# Redesigning a nanobody against thioredoxin, one round at a time

The target is thioredoxin from Endozoicomonadaceae.

Target sequence: MSVIELNDYDHFKNIKSQSDWVLLDFWASWCGPCKMMLPILDKVSEAYIGTVTTIKANVDELQPLASEFNIRGVPTLILLHKGNMVDQLVGAHPEKAVHQWLSQHIF

Starting nanobody sequence: QVQLQESGGGLVQAGGSLRLSCAASGNIFSNYYMGWYRQAPGKEREFVAAIYSETITDYADSVKGRFTISRDNAKNTVYLQMNSLKPEDTAVYYCASGPRRYWGQGTQVTVSS

The predicted pose of the binder on its target:
């Protein structure tokens, strides 16, 4: 399992400072579609291991972080490069779409 | 030290076939993103095909039905079978891996009419 669950905001800051590419999944326990994204996130994180650091954040536990990225709904994927937001993917998407979206930025 | 090495390019007449190989110096597991990209003179690099999540494949619209990507994990090699080649397929073809974000050096494919 290569997806890191964020503990707090300091945890996010440490990862952001040490990783070139960060894929950040905002989710919530009440979010049905988020459940379908979890196995997809696992597969995507393995597909880019050592290139993309993949993290997930529970919006109910990390509200300041969700506010920072102006999260209006879940699931939402945020792609960071060198600490800066590059793009976002809102809503649940099939695995192929997540790969296509991610690869167009990395390659 | 080269992580990915492409081979199999060359000159071929339109309608012909070529098989490109991408040999990796380390293990390429079935869940790794492995892709082929190409760059024609004066154009930006474009996506051709990818294989990931075990056997899931994706292709650019321009090559669907003519090109097939495959993987042999025992040989640490990814292949691109190119059939019904057209002059528009002329380009340098690059192999790419998601892990460690590595690119090969490229192999030239030239399709004459």
């Amino acid at each position: 399992m290569s997806v890191i669950e964020l503990n707090d905001y300091d945890h996010f800051k440490n990862i952001k400072s040490q990783s070139d590419w960060v894929l950040l999944d905002f989710w919530a326990s009440w979010c049905g579609p988020c459940k379908m994204m979890l196995p997809i996130l696992d597969k995507v994180s393995e597909a880019y291991i050592g290139t993309v650091t993949t993290i997930k954040a529970n919006v109910d536990e990390l509200q300041p972080l969700a506010s920072e990225f102006n999260i209006r709904g879940v699931p939402t994927l945020i792609l960071l490069h060198k600490g800066n937001m590059v793009d976002q993917l809102v809503g649940a998407h099939p695995e192929k779409a997540v790969h296509q979206w991610l690869s167009q930025h990395i390659f | 030290q080269v992580q990915l090495q492409e081979s199999g390019g060359g000159l071929v007449q339109a309608g012909g076939s070529l098989r490109l190989s991408c040999a990796a110096s380390g293990n390429i597991f079935s869940n790794y993103y492995m892709g082929w990209y190409r760059q024609a003179p004066g154009k930006e690099r474009e996506f051709v095909a990818a294989i990931y999540s075990e056997t899931i494949t994706d292709y650019a619209d321009s090559v669907k039905g003519r090109f097939t990507i495959s993987r042999d994990n025992a040989k640490n090699t990814v292949y691109l079978q190119m059939n019904s080649l057209k002059p528009e397929d002329t380009a340098v073809y690059y192999c790419a891996s998601g892990p460690r974000r590595y690119w090969g050096q490229g192999t030239q494919v030239t399709v004459s009419s």

Every structure and every outcome below is computed, and none has been measured in an assay; residues are numbered sequentially along each chain.

## 1. Ala96Met/Pro99Leu

Both substitutions fall in CDR3 of the binder. In the starting design, which is the first working design, Ala96 rests against the target's C-terminal residue, Phe107, while Pro99 sits against Ala47 and Ile49 of the target. The round replaces both with larger, flexible hydrophobic side chains.

In this model, Ala96Met/Pro99Leu appears to leave the binder much worse at binding the target. The working design is unchanged. The variant has no reliable predicted placement, so no new contacts can be read. One possible reason is bulk: two larger side chains may not fit where small, compact ones sat.

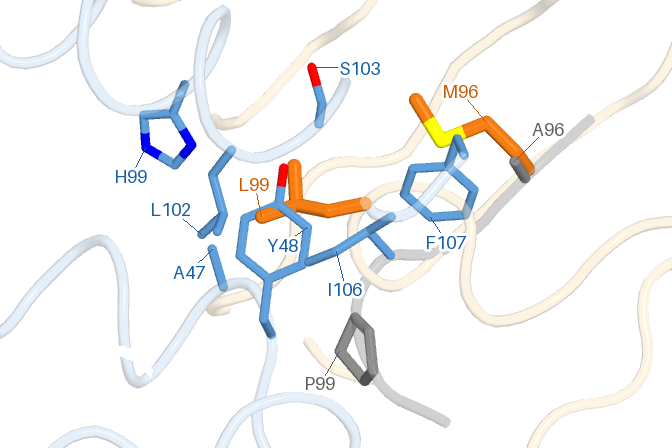
Ala96Met and Pro99Leu laid onto the earlier design's pose, with old side chains in gray, new ones in orange and target residues including Ala47, Ile106 and Phe107 in blue. Dashes in these pictures mark polar contacts in a single prediction; the discussion ignores those that don't recur across predictions.

## 2. Tyr33Leu/Ser97Trp

Tyr33, in CDR1, shares a backbone-to-backbone hydrogen bond with the target's Ala47 and lays its side chain against Tyr48, Ser103 and Phe107. Ser97, in CDR3, only grazes Phe107. Here leucine takes the first position and tryptophan the second.

On predicted binding to the target, the direction for Tyr33Leu/Ser97Trp is downward, and steeply so. Both residues revert. The model gives no dependable pose for the pair. Leucine lacks the aromatic ring and hydroxyl of tyrosine, which may cost contact with Tyr48 and Phe107, but the bulky tryptophan could be equally responsible.

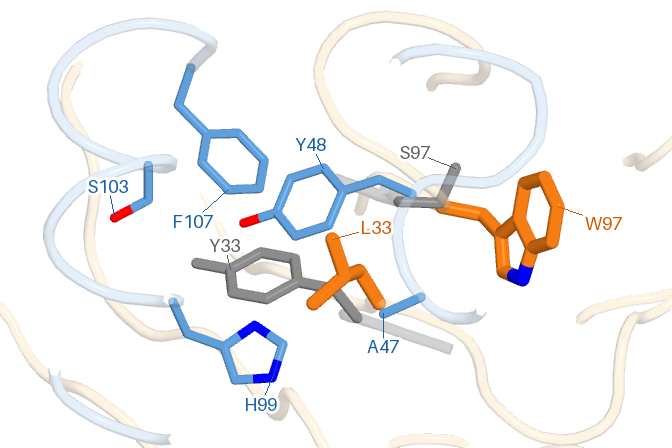
Tyr33Leu and Ser97Trp, shown with target residues Ala47, Tyr48, His99, Ser103 and Phe107.

## 3. Asp58Ser/Arg100Asp

Asp58, in CDR2, forms a salt bridge with the target's Lys96 and a hydrogen bond with Gln100. Arg100, in CDR3, contributes a hydrogen bond from its backbone to Thr51. The round puts serine at 58 and aspartate at 100.

Asp58Ser/Arg100Asp against the working design: predicted to be far weaker. The working design stands. The binder's position on the target is no longer predicted with confidence. Serine carries no charge, so it cannot keep the salt bridge with Lys96, a likely part of the loss; the charge reversal at 100 may add to it.

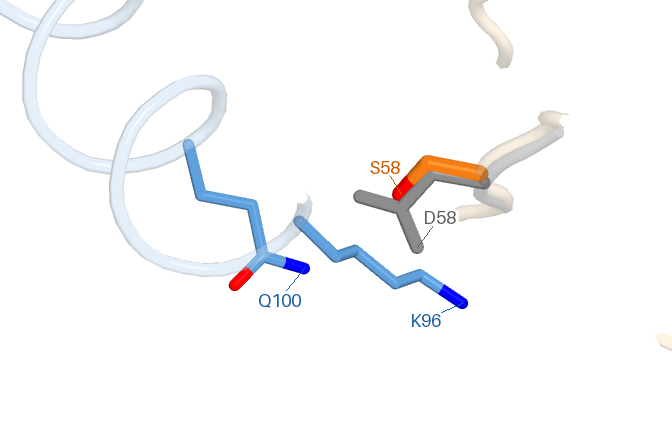
Asp58Ser laid onto the earlier design's pose, with target residues Lys96 and Gln100.

## 4. Asn31Thr/Ser53Asn

These are two modest polar exchanges. Asn31, in CDR1, lightly touches Glu46 and Ala47 of the target, and Ser53, in CDR2, lightly touches Glu95 and His99.

The model says Asn31Thr/Ser53Asn greatly weakens the predicted interface with the target. Neither substitution is kept. Again the prediction does not settle on a pose. The original contacts are so slight that they do not explain a loss of this size.

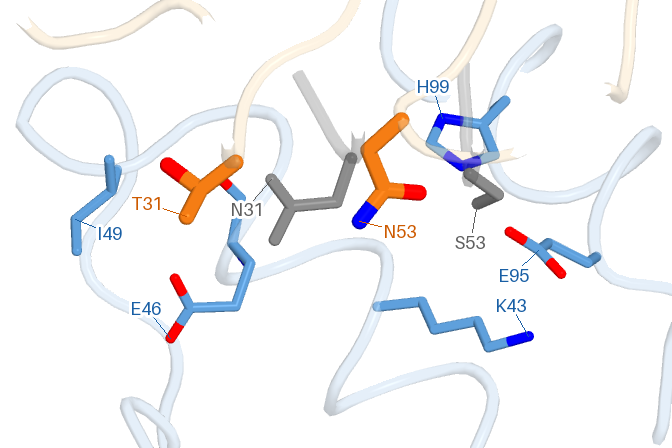
Asn31Thr and Ser53Asn laid onto the earlier design's pose, near target residues Glu46, Glu95 and His99.

## 5. Phe29Ser/Pro99Ala

Phe29, in CDR1, has no steady contact with the target. Pro99 is the CDR3 residue resting against Ala47 and Ile49. The round exchanges a large hydrophobic residue for serine and the proline for alanine.

The comment attached to Phe29Ser/Pro99Ala is that it seems to help predicted binding. Both substitutions enter the working design. Ser29 now lightly touches Glu46, and Ala99 keeps only light contact with Ala47, Ile49 and Thr51. Elsewhere, the side chain of framework Arg45 gains a hydrogen bond to the backbone of Phe107. That new bond may contribute to the gain, though the round cannot say which substitution brought it about.

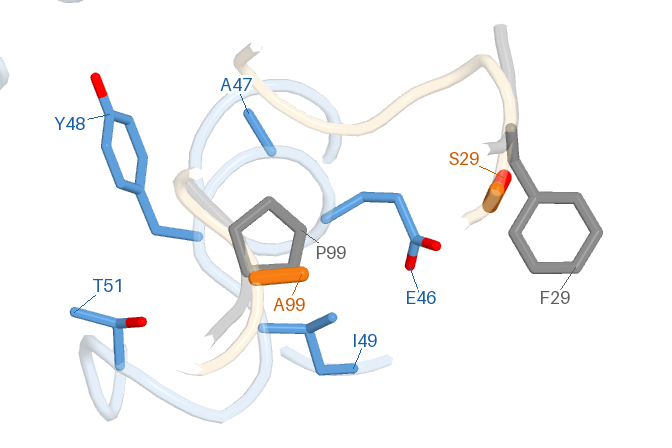
Phe29Ser and Pro99Ala, with target residues Glu46, Ala47, Tyr48, Ile49 and Thr51.

## 6. Tyr33Ile/Ser53Tyr

Tyr33 still has its backbone hydrogen bond with Ala47 and its contacts with Ala47, Tyr48, Ser103 and Phe107. Ser53 still makes slight contact with Glu95 and His99. Isoleucine and tyrosine replace them.

In this model, Tyr33Ile/Ser53Tyr appears to leave the binder much worse at binding the target. The working design keeps Tyr33 and Ser53. No trustworthy pose emerges. As with leucine earlier, isoleucine offers no aromatic ring at 33, which is a plausible cause, but the much larger residue at 53 is not ruled out.

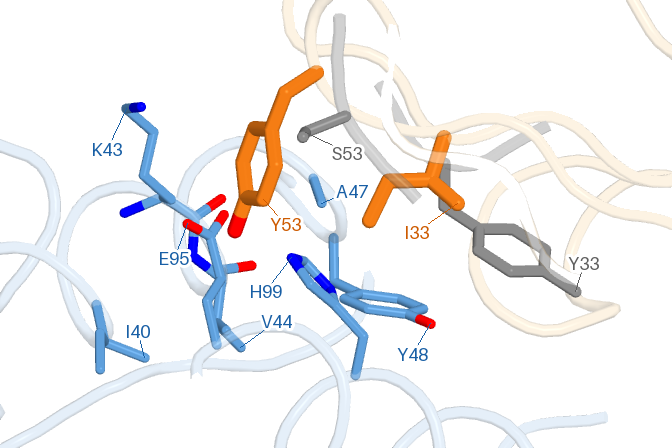
Tyr33Ile and Ser53Tyr laid onto the earlier design's pose, with target residues including Ala47, Tyr48, Glu95 and His99.

## 7. Ser97Gly/Gly98Ala

These neighbors sit in CDR3. Ser97 grazes Phe107, and Gly98 makes a backbone hydrogen bond to Thr51 of the target. The round moves the glycine, in effect, one place along the loop.

For Ser97Gly/Gly98Ala and predicted binding to the target, the direction is sharply downward. The pair is set aside. The model cannot place the variant with confidence. Glycine is unusually flexible, so adding one at 97 and removing one at 98 could each disturb the loop's shape.

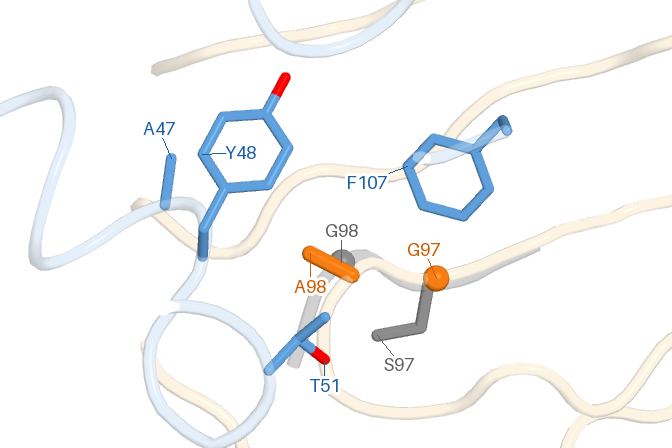
Ser97Gly and Gly98Ala, with target residues Ala47, Tyr48, Thr51 and Phe107.

## 8. Asn31Arg/Arg101Lys

Asn31 now rests against Glu46. Arg101, in CDR3, has a backbone hydrogen bond to Thr51, a side-chain hydrogen bond to the backbone of Ile106, and contact with Thr51, Ile106 and Phe107. Both positions receive a basic residue.

Asn31Arg/Arg101Lys against the working design: predicted to be weaker. Asn31 and Arg101 are retained. Arg31 forms a salt bridge with Glu46, and Lys101 preserves all the listed contacts of the arginine, but Arg45 loses its hydrogen bond to the backbone of Phe107. That loss may outweigh the new salt bridge, though the contacts do not settle the matter.

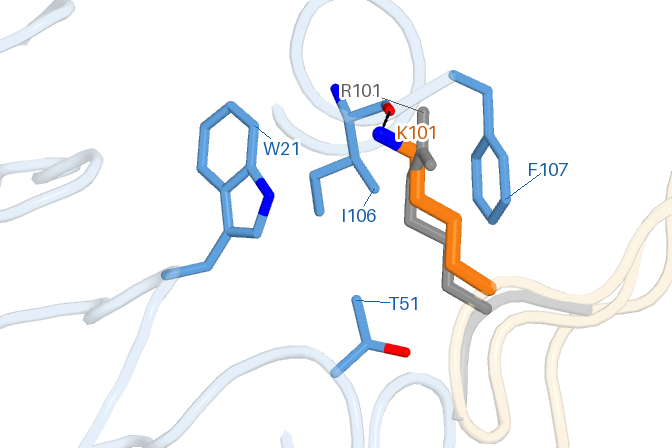
Arg101Lys, with target residues Trp21, Thr51, Ile106 and Phe107.

## 9. Ser53Arg/Ala99Ser

Ser53 lightly touches Glu95 and His99; Ala99, acquired in round 5, lightly touches Ala47, Ile49 and Thr51. The round places a long, charged side chain at 53 and a small hydroxyl at 99.

The model says Ser53Arg/Ala99Ser severely weakens the predicted interface with the target. The working design keeps Ser53 and Ala99. No firm pose is available. A positive charge near Glu95 might have been expected to suit, so the cause may lie in arginine's size or in the polar group beside Ala47 and Ile49; the round does not separate them.

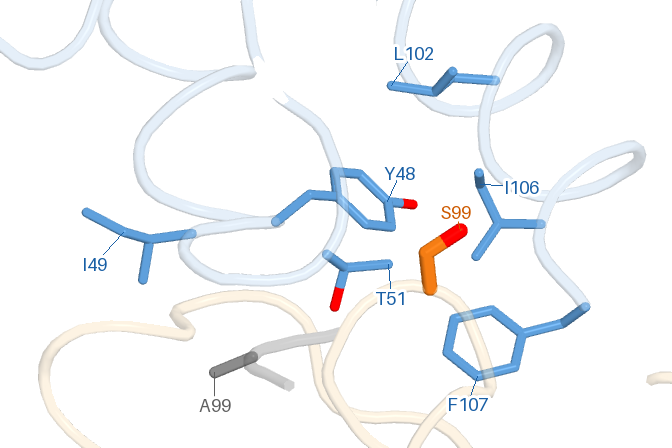
Ala99Ser laid onto the earlier design's pose, with target residues including Tyr48, Ile49, Thr51 and Phe107.

## 10. Tyr32Ala/Arg100Tyr

Tyr32, in CDR1, rests against Ile49. Arg100, in CDR3, now has two backbone hydrogen bonds, one with the backbone of Ile49 and one to Thr51. Alanine and tyrosine take their places.

The comment attached to Tyr32Ala/Arg100Tyr is that it seems to help predicted binding. Both join the working design. Ala32 touches Ala47 only lightly, while Tyr100 keeps both backbone bonds and adds contact with Gly50. Ala99 gains a backbone-to-backbone hydrogen bond with Ala47, but Arg45's bond to Phe107 and some contacts of Tyr52 and Arg101 disappear. Tyrosine's flat ring may suit the exposed surface at Gly50, which has no side chain.

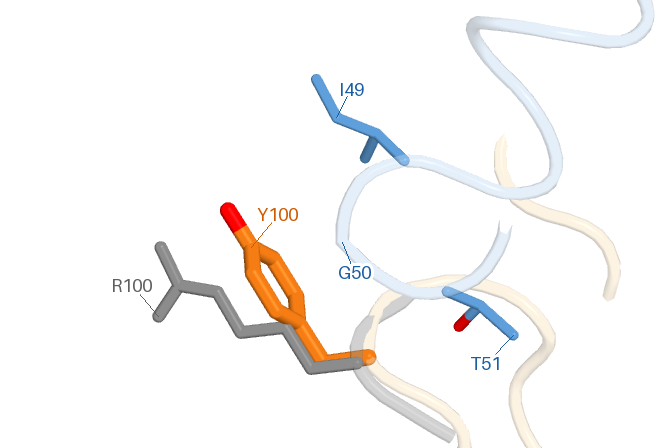
Arg100Tyr, with target residues Ile49, Gly50 and Thr51.

## 11. Ala32Val/Arg101Asn

Ala32 makes its slight contact with Ala47. Arg101 bonds through its backbone to Thr51 and through its side chain to the backbone of Ile106, and rests against both residues. The substitutions are a slightly larger hydrophobic residue and a shorter, uncharged polar one.

In this model, Ala32Val/Arg101Asn appears to leave the binder much worse at binding the target. Neither is carried forward. The pose is lost to confident prediction. Asparagine is shorter than arginine and may not reach the backbone of Ile106, although valine's share is unknown.

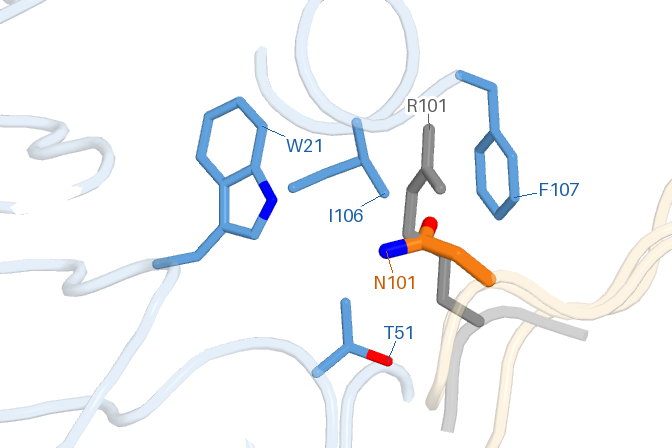
Arg101Asn laid onto the earlier design's pose, with target residues Trp21, Thr51, Ile106 and Phe107.

## 12. Tyr52His/Gly98Leu

Tyr52, in CDR2, lies against Lys96 and His99 on the target's helix. Gly98 holds its backbone hydrogen bond to Thr51. Histidine and leucine are introduced.

For Tyr52His/Gly98Leu and predicted binding to the target, the direction is strongly downward. The working design remains as it was. The variant yields no confident placement. Leucine brings a sizeable side chain to a spot that had none, so crowding is a fair suspicion; histidine's smaller ring may also give up contact.

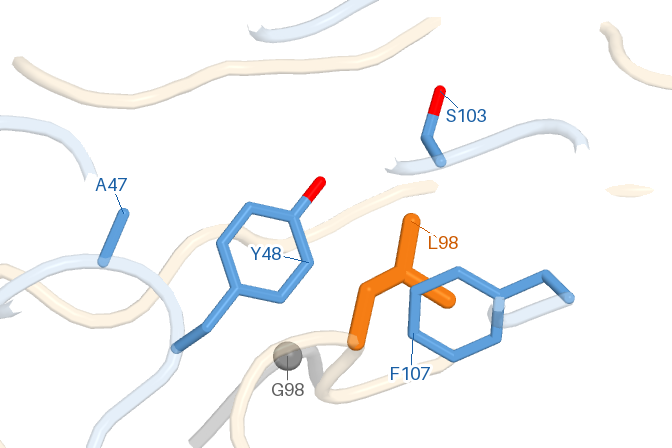
Gly98Leu laid onto the earlier design's pose, with target residues Ala47, Tyr48, Ser103 and Phe107.

## 13. Ser53Ala/Ile56Met

Ser53 now hydrogen-bonds with Glu95, and Ile56, also in CDR2, rests against the same glutamate. The round removes the hydroxyl at 53 and swaps one hydrophobic residue for another at 56.

Ser53Ala/Ile56Met against the working design: predicted to be weaker. Ser53 and Ile56 stay. Ala53 only brushes Glu95, and Met56 still rests against it. Alanine cannot make the serine's hydrogen bond, which may account for part of the decline.

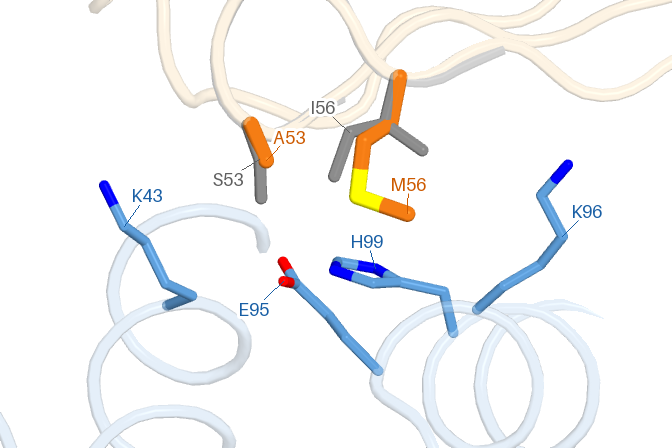
Ser53Ala and Ile56Met, with target residues Lys43, Glu95, Lys96 and His99.

## 14. Tyr52Pro/Gly98Thr

Tyr52 contacts Lys96 and His99, and Gly98 bonds through its backbone to Thr51. Proline and threonine are tried in their places.

The model says Tyr52Pro/Gly98Thr greatly weakens the predicted interface with the target. Both are dropped. Here the contacts can be read: Pro52 keeps His99 but loses Lys96. Thr98 retains the bond to Thr51 and adds a side-chain hydrogen bond to the backbone of Ala47, plus contact with Tyr48 and Phe107. Yet Asn31 loses Glu46, Ser53 loses its bond to Glu95, and Ala99 loses its bond with Ala47. The local gains at 98 apparently do not repay these losses.

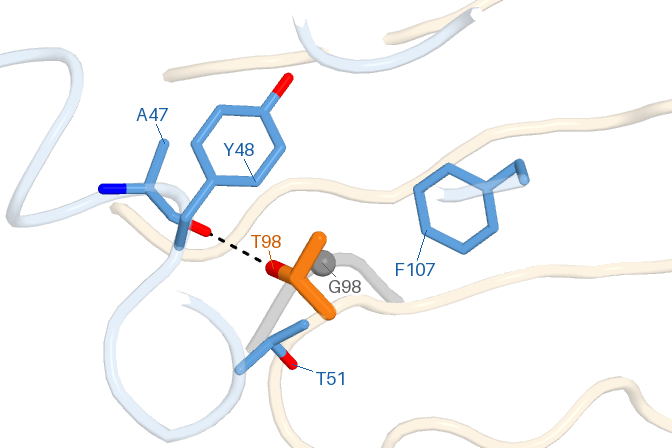
Gly98Thr, with target residues Ala47, Tyr48, Thr51 and Phe107.

## 15. Asn31Lys/Thr57Trp

Asn31 hydrogen-bonds with Glu46 and rests against it. Thr57, in CDR2, makes a backbone hydrogen bond to Lys96. Lysine and tryptophan replace them.

The comment attached to Asn31Lys/Thr57Trp is that it seems to help predicted binding. Both enter the working design. Lys31 forms a salt bridge with Glu46, and Trp57 keeps the backbone bond to Lys96. Tyr52 gains contact with Gln100, while Ser53's bond to Glu95, Asp58's packing against Gln100 and Ala99's bond with Ala47 are lost. The opposite charges of Lys31 and Glu46 offer a likely reason, but tryptophan's contribution is not isolated.

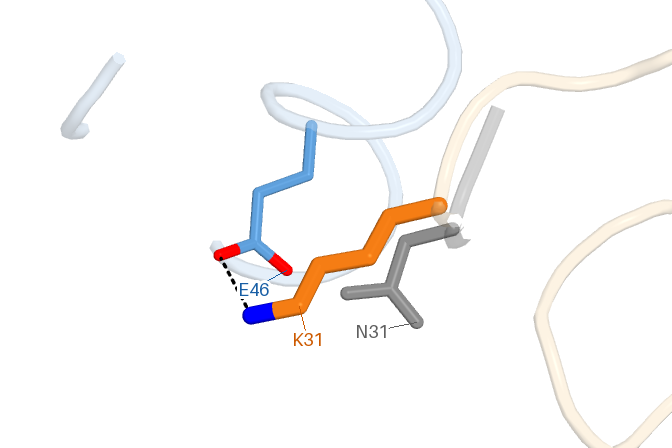
Asn31Lys, with target residue Glu46.

## 16. Tyr52His/Arg101Tyr

Tyr52 now covers Lys96, His99 and Gln100. Arg101 has its backbone bond to Thr51, its side-chain bond to the backbone of Ile106, and contact with Thr51, Ile106 and Phe107. Histidine returns at 52, this time beside tyrosine at 101.

In this model, Tyr52His/Arg101Tyr appears to leave the binder much worse at binding the target. The working design keeps Tyr52 and Arg101. No pose is predicted reliably. Tyrosine lacks arginine's positive charge and long, flexible chain, so it may not replace the contacts at Ile106; histidine could also contribute.

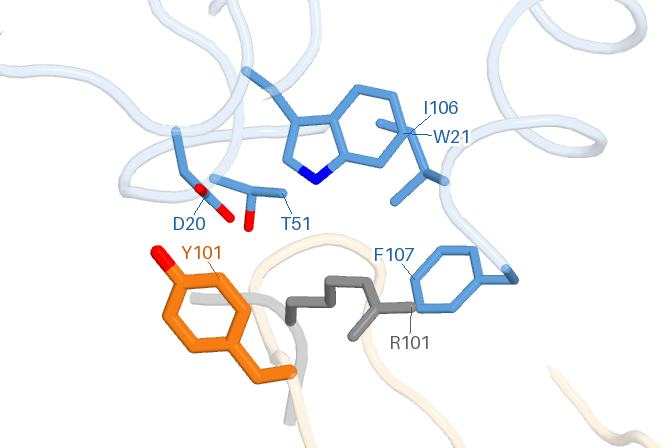
Arg101Tyr laid onto the earlier design's pose, with target residues including Trp21, Thr51, Ile106 and Phe107.

## The final design

The best design overall is the one from round 15, carrying Phe29Ser, Asn31Lys, Tyr32Ala, Thr57Trp, Pro99Ala and Arg100Tyr. It is predicted to bind far better than the starting design.

Final nanobody sequence: QVQLQESGGGLVQAGGSLRLSCAASGNISSKAYMGWYRQAPGKEREFVAAIYSETIWDYADSVKGRFTISRDNAKNTVYLQMNSLKPEDTAVYYCASGAYRYWGQGTQVTVSS

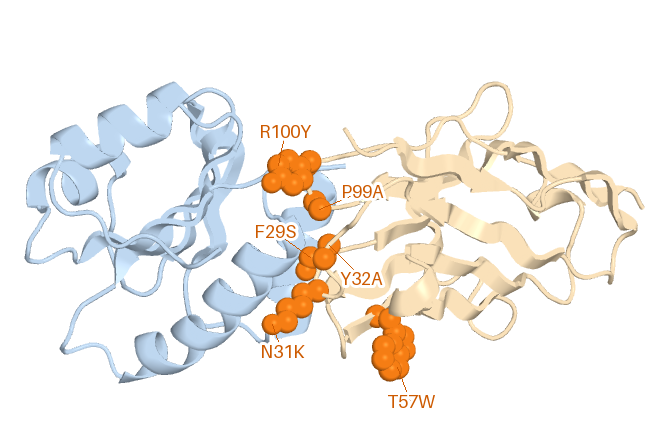
The whole final complex, with the target in pale blue, the binder in pale orange and the side chains that differ from the start as orange spheres.

## What this target wants from a binder

The predictions favor an aromatic tyrosine at binder position 33, set against the target's Ala47, Tyr48, Ser103 and Phe107; leucine and isoleucine both fare badly there. They favor arginine at 101, reaching Thr51, Ile106 and Phe107, over lysine, asparagine or tyrosine. Tyr52 suits the helix surface at Lys96 and His99 better than histidine or proline, and Asp58 pairs its negative charge with Lys96.

Near Glu46, a basic residue at 31 looks useful: lysine appears in a gain, though arginine appears in a loss alongside Arg101Lys. At 100, tyrosine is accepted beside Gly50, and aspartate is not.

Some positions seem to want little side chain. Gly98 is best left alone, since alanine, leucine and threonine all accompany large losses. Ala99 is favored over leucine or serine, and Ala96 over methionine. Ser53 also outlasts every replacement tried, whether small, large or charged.

Because every round changes two residues at once, these are patterns and not proofs for single positions. What the predictions advise against is adding bulk to the tight parts of CDR3, trading away the aromatic residues at 33 and 52, and judging a substitution by its own new contacts while ignoring those lost elsewhere.